# Designing a nanobody against ribosomal protein bS6

The target is bacterial small ribosomal subunit protein bS6.

Target sequence: MRPYELMVLIHPDTEEVKAQVDEISEVIKGLGGEFLKADIWGKRRLAYPVNKQIEGYYALLDFNLEPSKVSEIDRLLKLRDRVLRHLIVRLDEE

Starting nanobody, numbered sequentially rather than by an antibody scheme: QVQLVESGGGLVQVGGSLRLSCVVSGSISILGSIGWYRQAPGKRREMVADIMVFGSTDYAGSVKGRFTISRDNAKKTSYLQMNNVKPEDTGVYYCRLRGSREYWGQGTQVTVSS

All structures and binding effects here are predictions from computer-generated interfaces, not measurements.

## Step 1: Ser27Gly + Leu31Phe

Ser27Gly + Leu31Phe is expected to reduce affinity relative to the starting nanobody, which remains the reference, meaning the best design so far. In the binder's CDR1, Leu31 rests against target Glu5, Leu6, Met7, Leu60, Leu87 and Val89, a largely hydrophobic patch of β-sheet. Phe31 finds no stable contact, perhaps because its rigid ring fits poorly there. Gly27 also gives up a hydrogen bond to the backbone of target Glu93, so either mutation could be responsible.

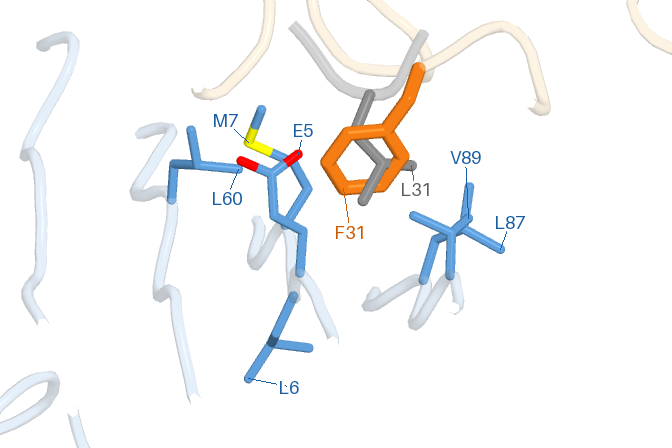
Leu31Phe, with the old side chain in gray, the new one in orange, and target residues including Met7, Leu60 and Leu87 in blue. Dashes in these pictures mark polar contacts in a single prediction; the description keeps to bonds found in a majority of the models.

## Step 2: Leu31Val + Ser56Glu + Ser100Arg

Leu31Val + Ser56Glu + Ser100Arg is expected to hurt badly. In the reference, binder Ser56 hydrogen-bonds to target Tyr58 and the Arg45 backbone, while binder Ser100 does so to target Glu5. The mutations put these bonds and the binder's Leu31 packing at risk, but the variant cannot be placed reliably on the target, leaving the cause open.

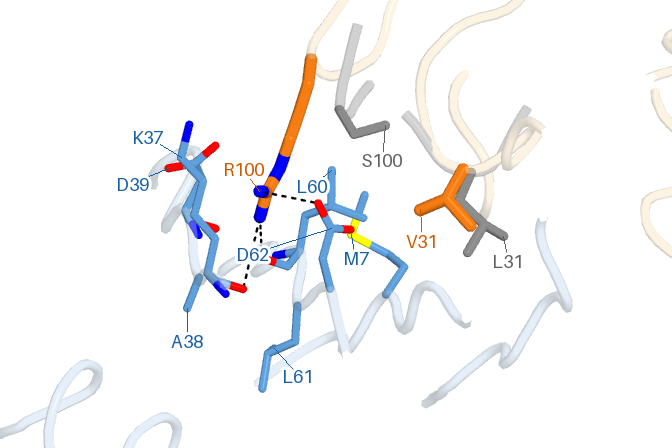
Leu31Val + Ser100Arg, with target Met7, Asp39, Leu60 and Asp62.

## Step 3: Met52Phe + Ser56Asp

Met52Phe + Ser56Asp is expected to enhance affinity and becomes the reference. In CDR2, Phe52 touches the same target residues as methionine: Trp41, Arg44 and Tyr58. Binder Asp56 keeps the hydrogen bond to target Tyr58 and loses the one to Arg45, but adds contact with Leu46 and a salt bridge to Arg44. The binder's Asp58 also pairs with that arginine. Charge complementarity is a plausible explanation, although neither mutation is tested alone.

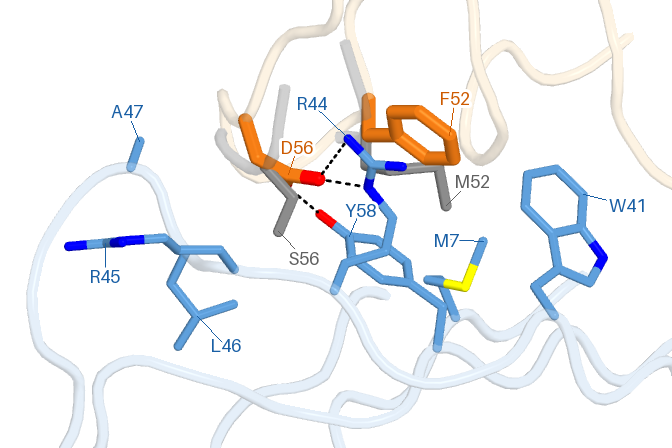
Met52Phe + Ser56Asp, with target Trp41, Arg44, Leu46 and Tyr58.

## Step 4: Ser27Asn + Gly32Leu + Phe54Trp

Ser27Asn + Gly32Leu + Phe54Trp is expected to help, and all three mutations carry forward. Where glycine hardly reaches the target, Leu32 lies against its Glu5, Met7 and Leu60. Trp54 occupies much the same site as phenylalanine, among target Met7, Leu9, Tyr58, Arg85 and His86, while Asn27 only grazes the target's C-terminal tail.

Binder Ile30 and Ser33 gain contacts with target Val89 and Trp41, respectively, and binder Ser29 loses its hold on Glu5 and Val89. Fuller nonpolar coverage of the sheet may explain the combined gain.

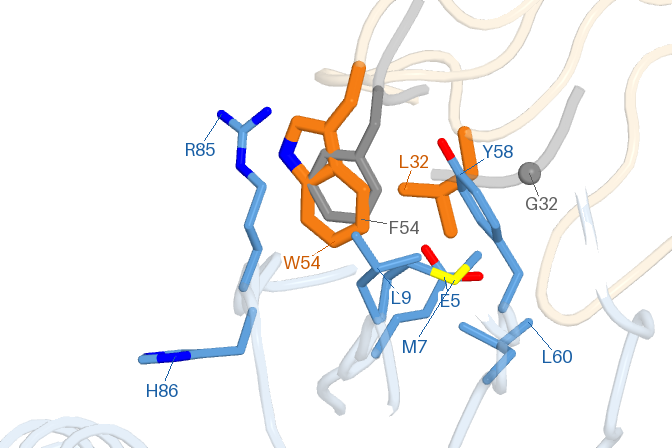
Gly32Leu + Phe54Trp, with target Glu5, Met7, Leu9, Tyr58 and Leu60.

## Step 5: Ile28Val + Phe52Met

Ile28Val + Phe52Met is expected to enhance affinity, making this variant the reference. Neither residue at binder position 28 holds a contact, and the restored Met52 still meets target Trp41, Arg44 and Tyr58. The changes lie nearby: target Arg44 pairs with binder Asp50 and Asp56 and no longer with Asp58, while binder Trp54 trades target Val8 for Leu87. Flexible methionine may let its neighbors settle, though an indirect effect of Val28 is also possible.

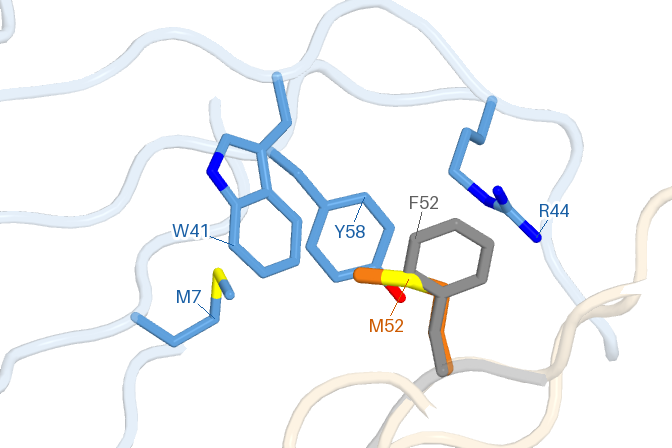
Phe52Met, with target Met7, Trp41, Arg44 and Tyr58.

## Step 6: Ile30Phe + Asp50Ser

A large loss of affinity is expected from Ile30Phe + Asp50Ser. Binder Ile30 spans target Leu87 and Val89, whereas Phe30 keeps only Val89. Ser50 replaces the salt bridge to target Arg44 with a hydrogen bond. Poorer packing and the missing charge could both contribute.

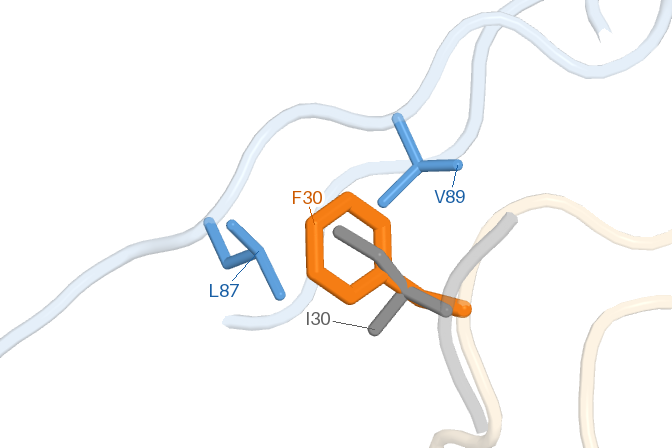
Ile30Phe, with target Leu87 and Val89.

## Step 7: Leu32Ile + Arg98Ser

Leu32Ile + Arg98Ser is expected to hurt. Ile32, branched closer to the backbone than leucine, keeps target Met7 but exchanges Glu5 for Trp41. In CDR3, the long Arg98 side chain lies against that same tryptophan, which serine scarcely reaches. The new contact may not make up for those lost.

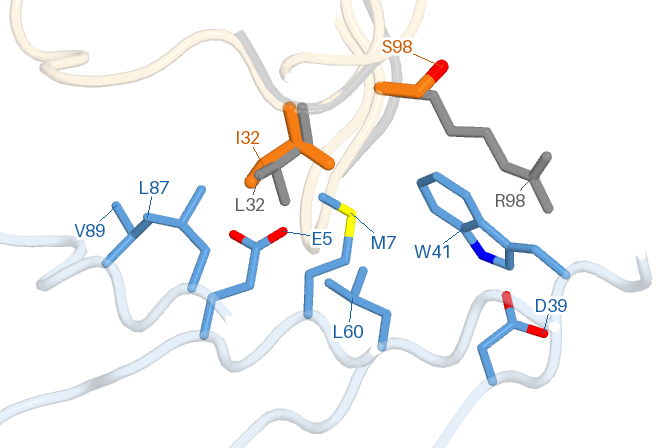
Leu32Ile + Arg98Ser, with target Glu5, Met7 and Trp41.

## Step 8: Trp54Arg + Arg98Ile

Trp54Arg + Arg98Ile is expected to reduce affinity sharply. No dependable binding geometry emerges, so only the old contacts offer clues. Binder Trp54 covers a site that includes target Met7, Leu9, Leu87 and Arg85. Arginine would bring positive charge among nonpolar groups and beside another arginine, which is probably unfavorable. Replacing binder Arg98 may also disturb packing against target Trp41.

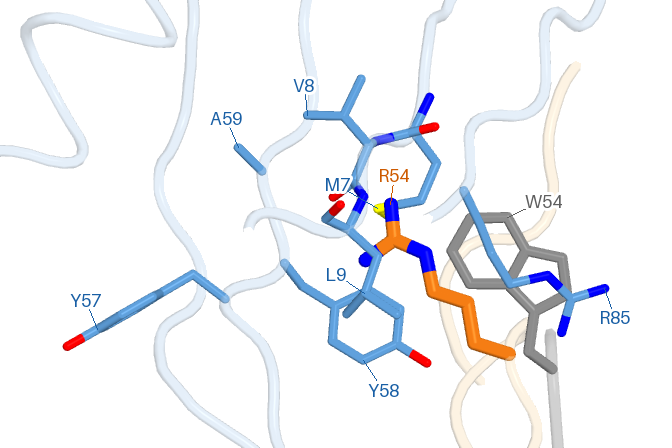
Trp54Arg superimposed on the reference pose, with target Met7, Leu9, Tyr58 and Arg85.

## Step 9: Met52Phe + Gly99Ala + Ser100Leu

Together, Met52Phe + Gly99Ala + Ser100Leu are expected to hurt considerably. Binder positions 52 and 99 keep their partners. Ser100, however, makes side-chain hydrogen bonds to target Glu5 and Asp62 in the reference. Leu100 retains only a backbone bond to Glu5, while pressing against both acids and target Leu91. Covering carboxylates without replacing their hydrogen bonds is a likely cost, and binder Ile30 and Leu32 lose some packing too.

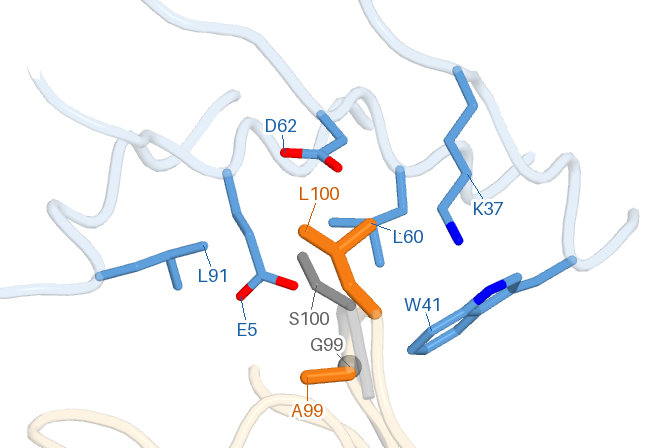
Gly99Ala + Ser100Leu, with target Glu5, Trp41, Asp62 and Leu91.

## Step 10: Leu32Asp + Ser33Gly + Asp56Leu

Predicted affinity falls steeply with Leu32Asp + Ser33Gly + Asp56Leu. The modelled complex is too uncertain to assign new contacts. Judging from the reference, Asp32 would place an acid beside target Glu5 and Met7, Gly33 would remove a side chain next to target Trp41, and Leu56 could not form a salt bridge with target Arg44. Any of these might matter.

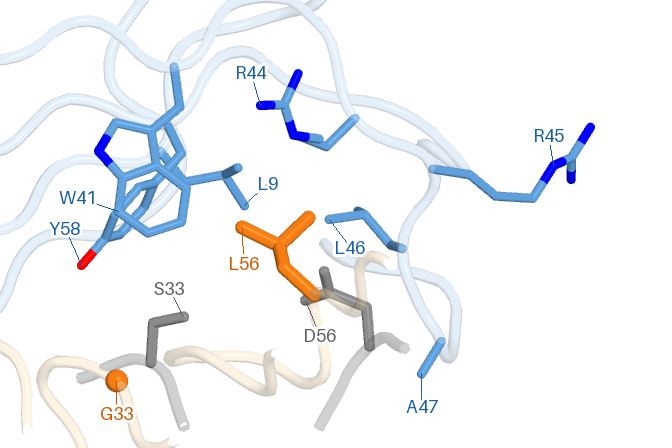
Ser33Gly + Asp56Leu, with target Trp41, Arg44 and Tyr58.

## Step 11: Asp50Glu + Asp56Leu + Ser100Arg

Asp50Glu + Asp56Leu + Ser100Arg is expected to reduce affinity greatly. Both salt bridges to target Arg44 disappear. Glu50 keeps its charge but makes no lasting contact, suggesting that side-chain length matters. Leu56 still touches target Arg44 and Tyr58 but forms no polar bonds to them. Arg100 reaches target Pro3 and Leu91 and hydrogen-bonds to Asn64, at the price of serine's side-chain bonds to Glu5 and Asp62.

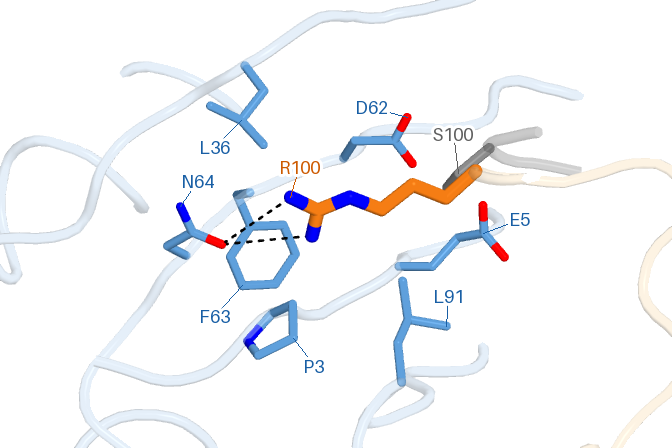
Ser100Arg, with target Pro3, Glu5, Asp62, Asn64 and Leu91.

## Step 12: Asn27Gln + Gly99Tyr + Ser100Lys

The combination Asn27Gln + Gly99Tyr + Ser100Lys is expected to hurt severely. Gln27 has no persistent partner, Tyr99 lies against target Val89 and Leu91, and Lys100 forms a salt bridge with target Asp62. These additions look attractive, but position 100 loses its hydrogen bonds to target Glu5, and binder Asp56 loses its salt bridge to target Arg44. Bulk in CDR3 may shift the binder enough to disrupt contacts elsewhere.

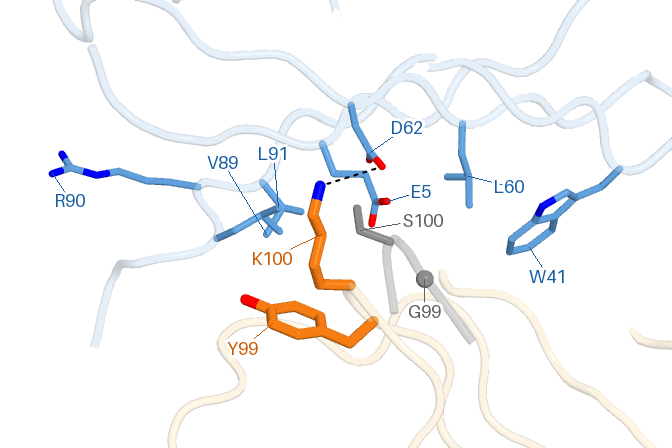
Gly99Tyr + Ser100Lys, with target Glu5, Asp62, Val89 and Leu91.

## Step 13: Asn27Lys + Ile30Thr

Asn27Lys + Ile30Thr is expected to leave affinity about unchanged, and the reference stays. Binder Asn27 only brushes target Asp92, whereas Lys27 contacts Glu94. Thr30 keeps target Val89 but loses Leu87. The effects may both be small, or may cancel. Phe30 loses the same contact in step 6, so that loss alone probably does not explain the large drop there.

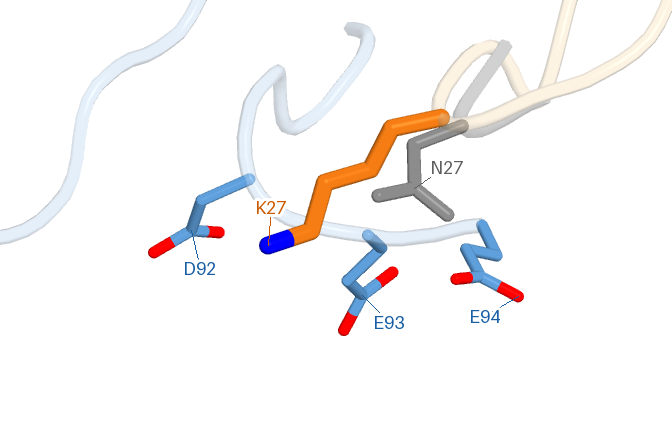
Asn27Lys, with target Asp92, Glu93 and Glu94.

## Step 14: Asn27Asp + Ser33Leu + Ser100Phe

Lower affinity is expected for Asn27Asp + Ser33Leu + Ser100Phe. Asp27 does not engage the target, and Leu33 meets target Trp41 as serine does. Phe100 spreads over a surface including target Lys37, Ala38 and Leu60, but cannot supply the hydroxyl's bonds to Glu5 and Asp62. Binder Leu32 and Val53 also lose contacts. Broader packing at position 100 seems a poor substitute for matched polar groups.

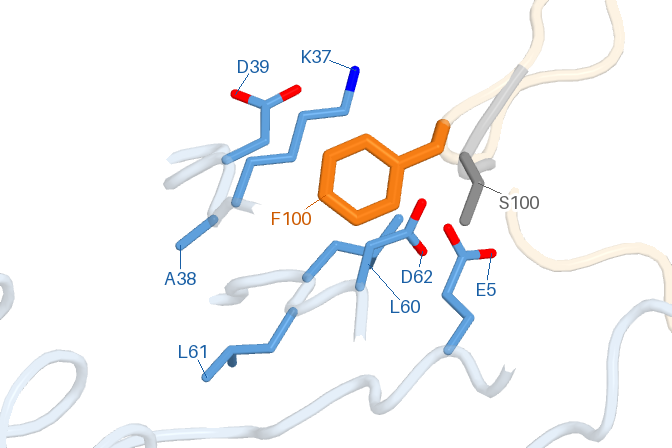
Ser100Phe, with target Glu5, Lys37, Leu60 and Asp62.

## Step 15: Asp50Ile + Tyr103Ser

Asp50Ile + Tyr103Ser is expected to reduce affinity. Ile50 forfeits the salt bridge and only skims target Arg44, while binder Val53 slips off target Leu87. Position 103 has no consistent target contact before or after. The lost charge pair is the more direct explanation, though Ser103 could affect the nanobody's own structure.

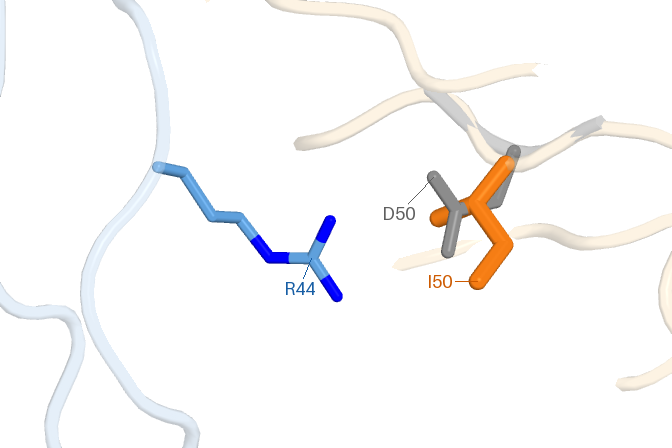
Asp50Ile, with target Arg44.

## Step 16: Val53Lys + Asp58Gln

Val53Lys + Asp58Gln is expected to hurt substantially. Lys53 still touches target Leu87, and Gln58 makes more contact with target Arg44 than aspartate does. Elsewhere, binder Ile30 loses Leu87, and binder Leu32 and Ser100 each lose an interaction with target Glu5. A charged lysine on the hydrophobic patch may unsettle neighboring loops, and removing an acid near Arg44 may add to the cost.

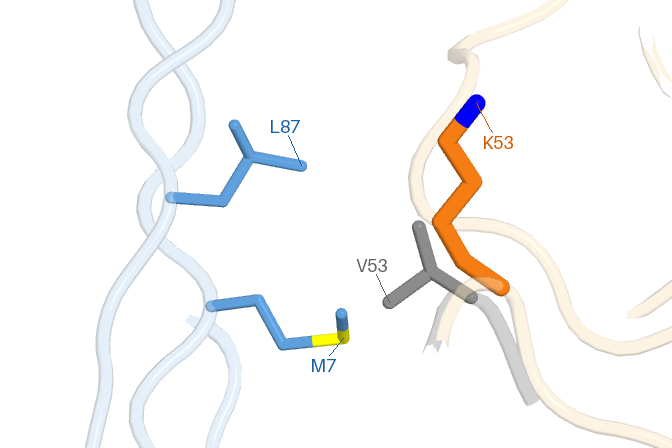
Val53Lys, with target Met7 and Leu87.

## The resulting design

The best design is the reference from step 5, carrying Ser27Asn + Ile28Val + Gly32Leu + Phe54Trp + Ser56Asp, with position 52 back to methionine. It is expected to bind far better than the starting nanobody, and its interface is modelled with confidence.

Final sequence: QVQLVESGGGLVQVGGSLRLSCVVSGNVSILLSIGWYRQAPGKRREMVADIMVWGDTDYAGSVKGRFTISRDNAKKTSYLQMNNVKPEDTGVYYCRLRGSREYWGQGTQVTVSS

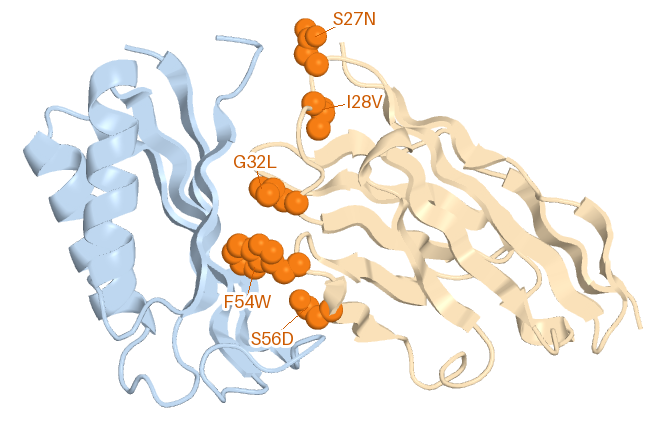
The final complex, with the target in pale blue, the binder in pale orange and side chains that differ from the start as orange spheres.

## What this target wants from a binder

Because the mutations come in groups, preferences at single positions are inferences. Over the target's β-sheet, the predictions favor nonpolar side chains: binder Trp54 among target Met7, Leu9 and Tyr58, Leu32 on target Met7, and Ile30 and Val53 by target Leu87. Binder Ser33, Met52 and Arg98 together cover target Trp41.

At the charged sites, they favor short polar side chains: aspartates at binder positions 50 and 56 for target Arg44, and serine at 100, following Gly99, for target Glu5 and Asp62.

They disfavor designs that put charge at binder positions 32, 53 or 54, replace either key aspartate, or add bulk at 99 and 100, even when the larger residues make new contacts.